# Side-chain edits in a minibinder against bovine CEBPZ opposite strand

The target is CEBPZ opposite strand, from Bos.

Target sequence: MRNPWSPRLRMSRSMDPLAKKIFKGVLVAELMGIFGAYFLFNKMNTSQDFRHTMSKKFPFILEVYYKSIEQSGMYGIREQDQEKWLSNKN

Starting binder sequence: PLKEEIESKLKKVISAIYEIIDVLYIIDNDDDPPDYEKYFKTILKGFEAIFLLIQALALIKKLQ

Predicted starting complex, target first:
């Protein structure tokens, strides 16, 4: 019934408050990230102008968006955006 | 069909949200040693949920 390895568990427990705080922070950030992604990517889906702004300020985030929708089979949006943005400049 | 795929992805996102909340509750209220494997798996599930959410939102737009 009793675990003879209790001292090892106690040593692990002595570091537990820091580890719990770190995991809590990461998980809270992820939860906020899920809701932030909903808002951000829903806006990207509905606004080509917003995607244009993102291409200038946060190109990495826009690339994630394109790759995600292309993996779902929604091809052509990247090319359509590029064509329109070039057309507007010309 | 596309509607079933969207529903599956959204169910996984919702499941991940509940699991994150459950682990956050455990962290705040449980004096036991951390289950590092569970915590890490929950973090990975949260990252997967973000990706699935992006895909689901794109598929919803494809429906109009």
């Amino acid at each position: 019934m009793r675990n003879p390895w209790s001292p090892r568990l106690r040593m692990s427990r002595s570091m537990d408050p820091l580890a719990k705080k770190i995991f809590k922070g990461v998980l809270v950030a992820e939860l906020m990230g899920i809701f932030g992604a909903y808002f951000l990517f829903n806006k990207m889906n509905t606004s080509q102008d917003f995607r244009h702004t993102m291409s200038k300020k946060f190109p990495f985030i826009l690339e994630v968006y394109y790759k995600s929708i292309e993996q779902s089979g929604m091809y052509g949006i990247r090319e359509q955006d590029q064509e329109k943005w070039l057309s507007n400049k010309n | 069909p596309l509607k079933e795929e969207i529903e599956s992805k959204l169910k996984k996102v919702i499941s991940a949200i509940y699991e994150i909340i459950d682990v956050l509750y455990i962290i705040d209220n449980d004096d036991d040693p951390p289950d590092y494997e569970k915590y890490f798996k929950t973090i990975l599930k949260g990252f997967e949920a973000i990706f699935l959410l992006i895909q689901a939102l794109a598929l919803i737009k494809k429906l109009q």

All structures here are predicted, and every binding outcome is computed from them rather than measured.

## 1. L24→I

Variant L24→I, in the binder's first helix, gives a predicted gain in affinity and is carried forward. Leucine touches target K24, L27 and V28. Isoleucine keeps L27 and V28, while binder D28 settles against target K24. The β-branched side chain may fit this hydrophobic patch better, although contacts also shift along the second helix.

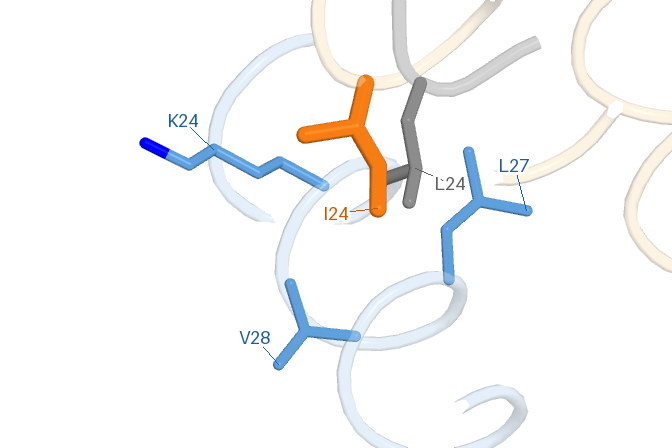
L24→I beside target K24, L27 and V28, with the old side chain gray, the new one orange and target residues blue. Each close-up shows one of several predicted models, with close polar atoms joined by dashes; the text goes by what most predictions agree on, which may be fewer bonds.

## 2. I50→R

The result for I50→R, in the second helix, is poorer predicted binding than the best design so far. Arginine still lies against target G33 and I34 and adds a salt bridge to target E30. The cost of placing a charge on this nonpolar surface probably outweighs the new pairing.

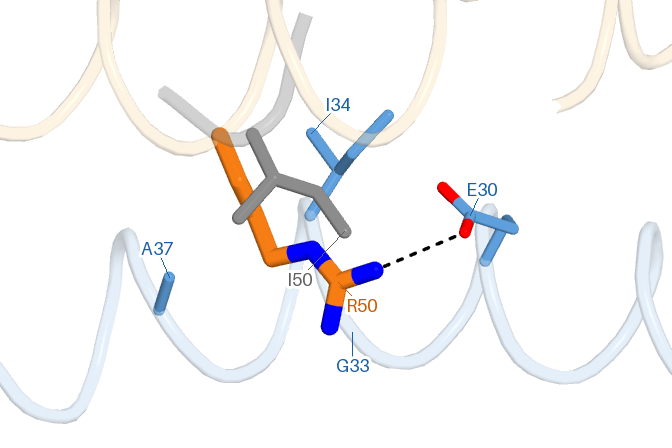
I50→R with target E30, G33, I34 and A37.

## 3. A58→H

With A58→H, late in the second helix, modelled target engagement is reduced. Alanine sits against target S68 and I69, whereas histidine contacts I69, M74 and I77 and hydrogen-bonds to N45. Binder K61 loses target M74, suggesting that the ring crowds a site suited to a small residue.

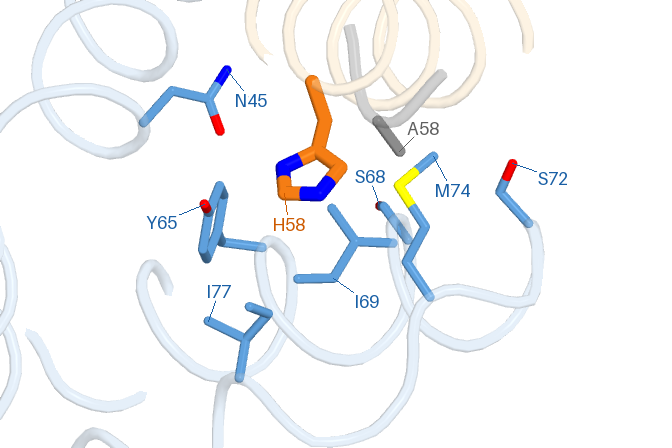
A58→H among target N45, S68, I69, M74 and I77.

## 4. K61→Y

Variant K61→Y, near the binder's C-terminus, shows essentially no change in predicted affinity and is not kept. Tyrosine gives up lysine's hydrogen bond to the target N45 backbone and its contact with M74, resting against N45 and T46. The new contacts may offset those lost.

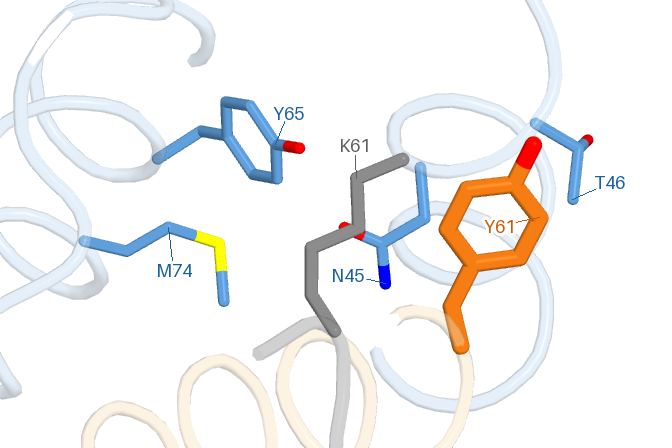
K61→Y with target N45, T46, Y65 and M74.

## 5. I17→P

For I17→P, in the first helix, the prediction is poorer binding. Isoleucine spans target L31 and I34, but proline reaches only L31, and binder L53 also loses target I34. Proline lacks the amide hydrogen needed for helical hydrogen bonding, so it may distort the helix as well as cover less hydrophobic surface.

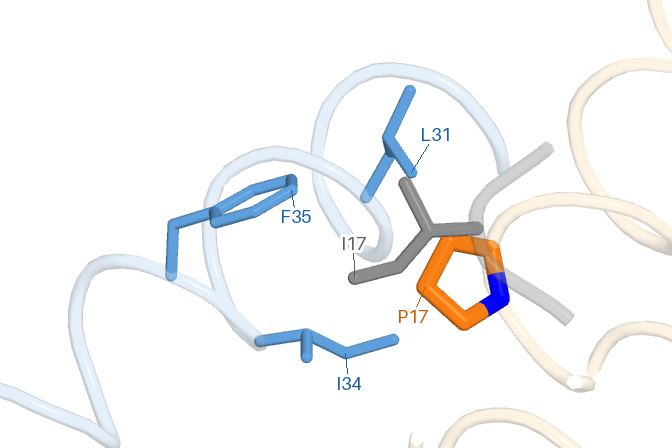
I17→P with target L31, I34 and F35.

## 6. V23→F

V23→F, in the first helix, leaves modelled engagement comparable to the best design so far, and valine stays. Both side chains touch target L27. The larger ring appears to be accommodated by a shift in pose, with backbone hydrogen bonds to target K20 gained at binder I27 and D28 and lost at D30.

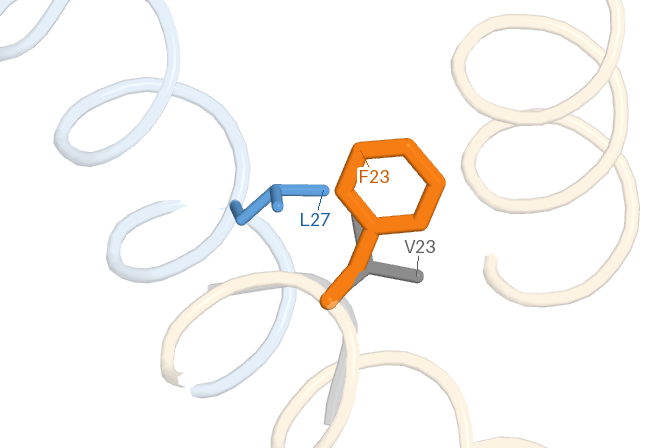
V23→F beside target L27, with the old binder laid onto the new pose.

## 7. K61→N

Variant K61→N has about the same computed affinity and is not adopted. Asparagine preserves the hydrogen bond to the target N45 backbone but does not reach M74. Together with the tyrosine result, this suggests that lysine's charge and length are dispensable here.

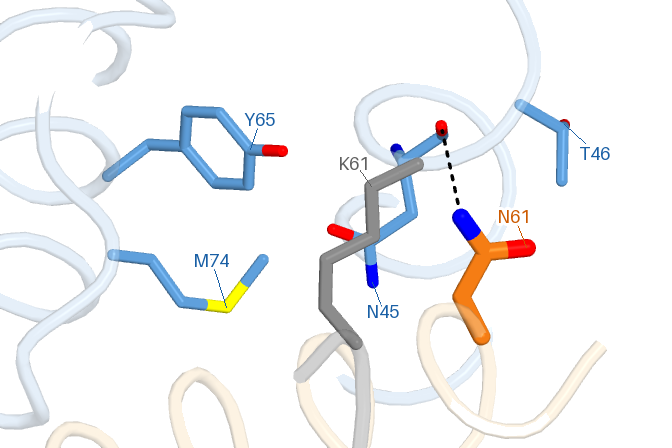
K61→N with target N45, T46, Y65 and M74.

## 8. I50→V

Predicted binding is largely unaffected by I50→V, and isoleucine is retained. Where isoleucine rests on target G33 and I34, the shorter valine only grazes I34 and A37. The position seems to tolerate a smaller hydrophobic residue more readily than a long, charged one.

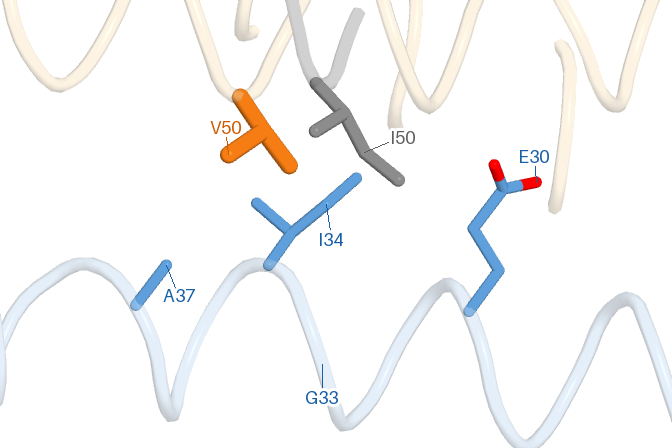
I50→V with target E30, G33, I34 and A37.

## 9. I20→Y

The effect of I20→Y, in the first helix, is reduced engagement in the prediction. Tyrosine keeps isoleucine's contacts with target L27 and L31 and adds a hydrogen bond to E30. However, binder I50 loses target G33 and binder L53 loses target I34, so the bulky ring may unsettle the neighbouring helix.

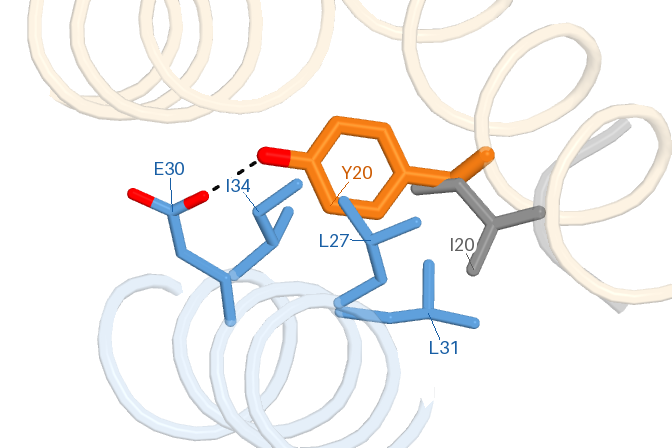
I20→Y with target L27, E30, L31 and I34.

## 10. D32→G

Variant D32→G, in the loop between the binder's helices, gains predicted affinity and joins L24→I in the best design so far. Both residues hydrogen-bond to target K20 through the backbone, so the contacts do not explain the gain. Glycine may let the loop turn with less strain.

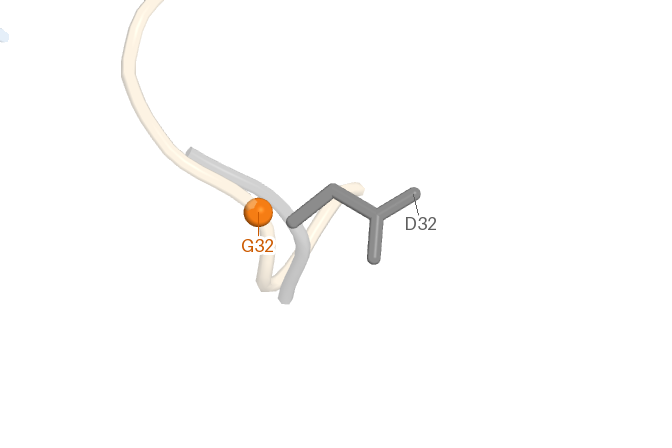
D32→G, with no target residue close enough to be drawn.

## 11. L57→I

The outcome for L57→I, in the second helix, is far poorer predicted binding. Isoleucine keeps the contact with target Y38 and the backbone hydrogen bond to N45, and also meets F41 and N42. Meanwhile, binder K61 loses target M74, and binder K62 loses its hydrogen bond to target S72. Branching near the backbone may displace the helix end, though the size of the loss is not obvious from the contacts.

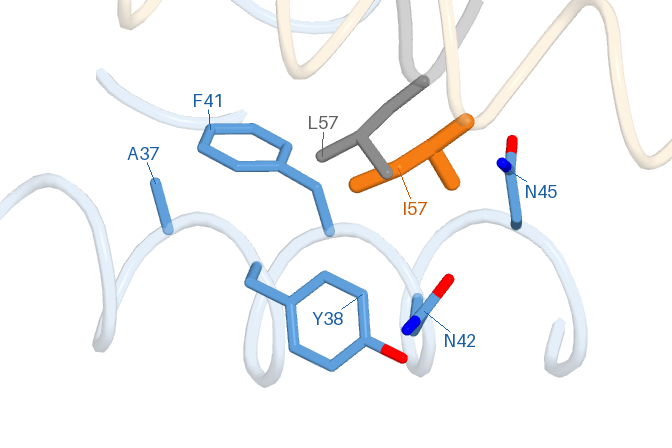
L57→I with target A37, Y38, F41, N42 and N45.

## 12. P33→V/F40→L/I43→L

With P33→V/F40→L/I43→L, spanning the loop and second helix, modelled engagement falls. Binder I43 covers target F23, V26 and L27, while leucine retains only L27. Binder positions 33 and 40 make little contact before or after, but G32 and P34 both release target K20. Weaker packing and a displaced loop are both plausible causes, and no single edit can be blamed.

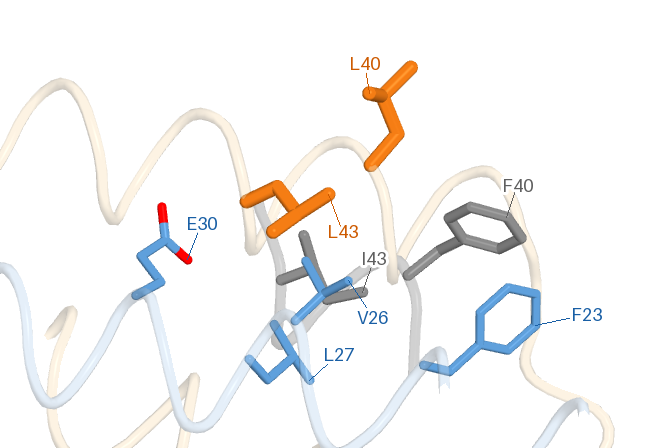
I43→L and F40→L with target F23, V26, L27 and E30.

## 13. I24→L/G32→D/I43→R

Variant I24→L/G32→D/I43→R shows a loss in predicted affinity. At binder position 43, arginine exchanges target F23 and V26 for a salt bridge with E30. Position 32 loses its backbone hydrogen bond to target K20, while position 24 keeps the same partners. Because two favorable edits are also reversed, arginine's own effect cannot be separated.

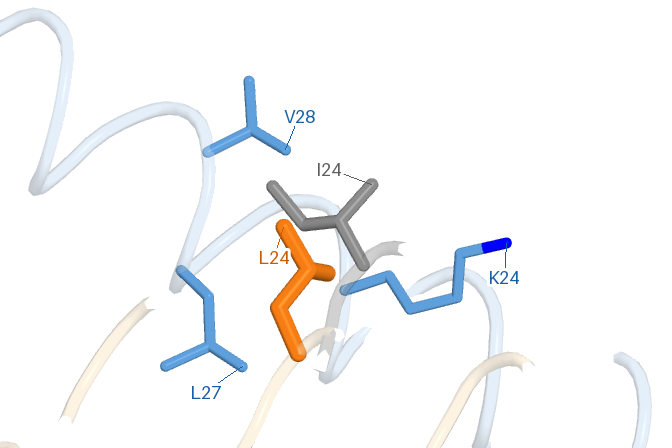
I24→L with target K24, L27 and V28.

## 14. I21→W/P33→Q/G46→K

I21→W/P33→Q/G46→K, which alters both helices and the loop, sharply reduces predicted engagement. The binder cannot be placed reliably, so its new contacts are unknown. Beforehand, binder I21 touches target L31, binder P33 brushes target D16 and K20, and binder G46 lies near target E30 and I34. Large side chains at positions 21 and 46 could obstruct close approach, but neither edit is tested alone.

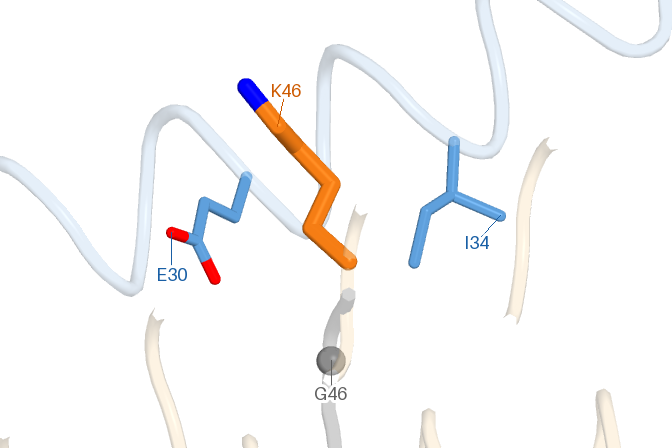
G46→K with target E30 and I34.

## 15. V23→T

For V23→T, computed binding is about the same, and valine again stays. Threonine has a similar shape and keeps the contact with target L27. Tolerance of both a hydroxyl group and an aromatic ring suggests a permissive position at the edge of the interface.

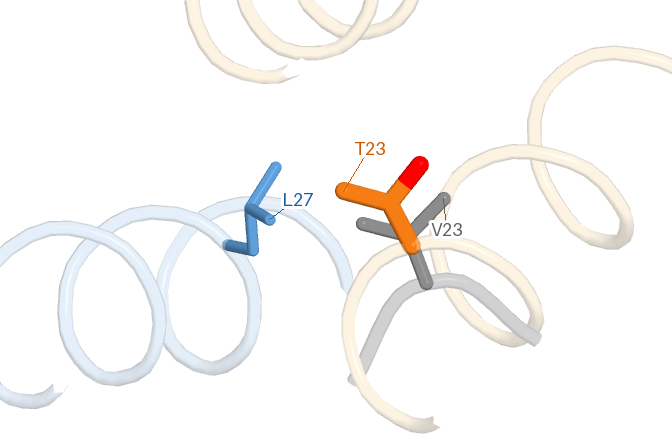
V23→T beside target L27.

## 16. G32→K

Variant G32→K, in the loop, lowers predicted affinity. The backbone hydrogen bond to target K20 persists, although binder K62 loses its bond to target S72. Repulsion from target K20 is possible, but glycine outperforms residues of either charge, which points more toward a need for backbone freedom.

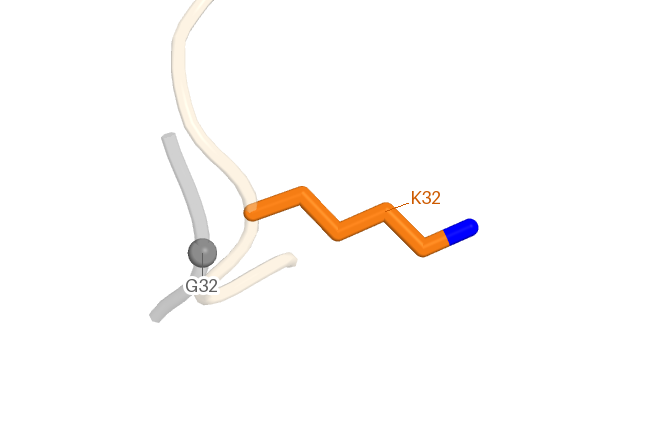
G32→K, with no target residue near enough to be shown.

## 17. E19→D/D31→P/Q55→E

The result for E19→D/D31→P/Q55→E is improved predicted binding, and all three edits are carried forward. Binder helix positions 19 and 55 have no persistent target contact before or after, and loop position 31 only skims target K20. Proline might preorganize the loop beside G32, but the contacts do not account for the gain, and it belongs to the combination.

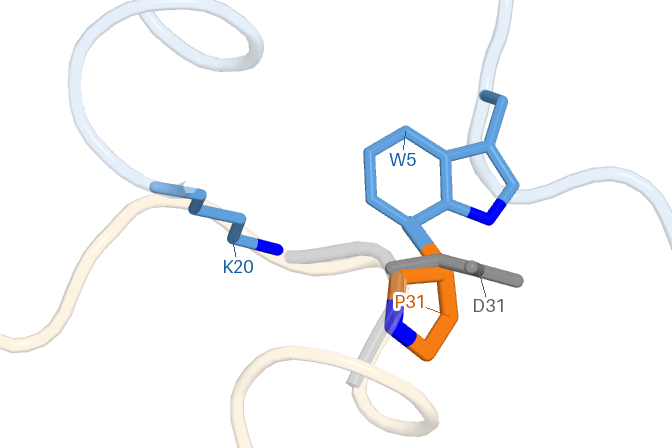
D31→P with target W5 and K20.

## 18. F47→T

With F47→T, in the second helix, modelled engagement is reduced relative to the best design so far. Threonine keeps the backbone hydrogen bond to target E30 and adds one from its side chain, so the contacts leave the loss unexplained. Its smaller nonpolar surface or lower helix propensity may be responsible.

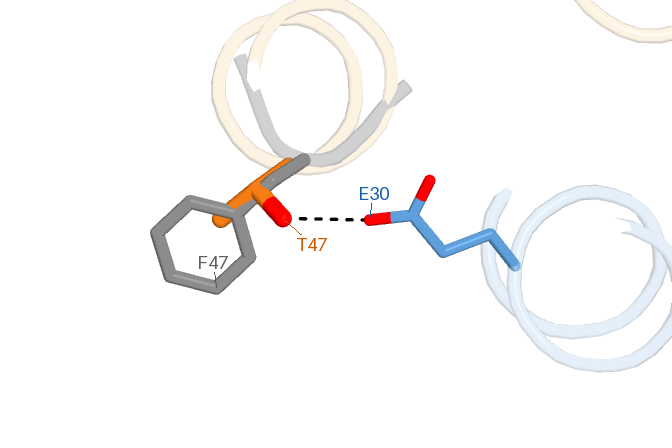
F47→T beside target E30.

## 19. D28→A

Variant D28→A, at the end of the first helix, shows a large loss in predicted affinity. Aspartate forms a salt bridge with target K24, whereas alanine has no lasting target contact. Farther away, binder L57 and K61 lose their hydrogen bonds to target N45. The charge pair probably helps position the whole binder.

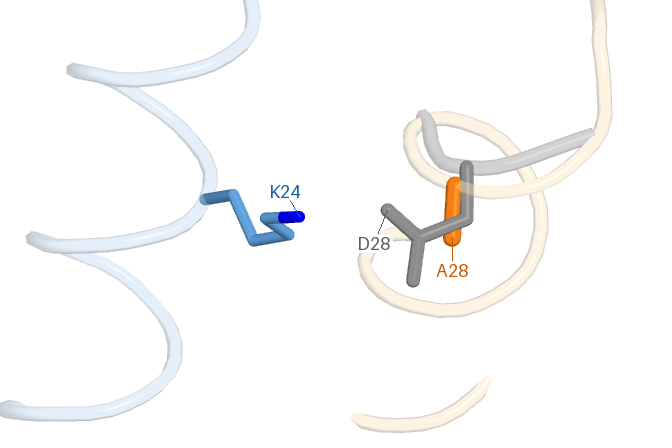
D28→A beside target K24.

## Final design

The best design overall comes from variant 17 and carries E19→D/L24→I/D31→P/D32→G/Q55→E. It is predicted to bind far better than the starting design, and its interface is modelled with confidence.

Final binder sequence: PLKEEIESKLKKVISAIYDIIDVIYIIDNDPGPPDYEKYFKTILKGFEAIFLLIEALALIKKLQ

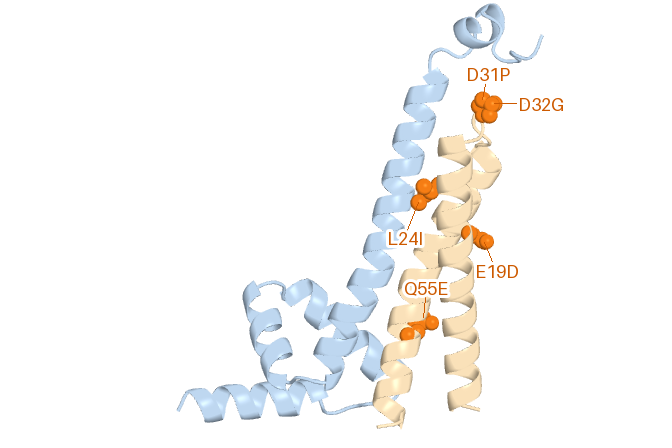
The final complex, with the target pale blue, the binder pale orange and side chains that differ from the start as orange spheres.

## What the predictions favor for this target

The predictions favor two helices that lay hydrophobic side chains along the target's nonpolar face from F23 to F41. On the first, binder I17, I20 and I24 cover target L27, V28, L31 and I34, with isoleucine preferred over the alternative tried at each. On the second, binder I43, I50, L53, I54 and L57 extend the coverage. Shape matters: position 50 accepts isoleucine or valine, but position 57 strongly prefers leucine to isoleucine. A small alanine suits position 58, and phenylalanine does better than threonine at 47.

Polar contacts flank this core. An acidic residue at binder position 28, paired with target K24, appears especially important. The loop meets target K20 through its backbone and does best with glycine at 32, while P31 is supported only together with D19 and E55. Binder positions 23 and 61 tolerate varied side chains.

Changes to avoid are proline at position 17, bulky rings at 20 or 58, arginine at 50, isoleucine at 57, lysine at 32 and removal of the D28 salt bridge. Every variant that adds a side-chain hydrogen bond or salt bridge to target E30 is predicted to bind less well, so the predictions favor preserving hydrophobic fit over trading it for that polar contact.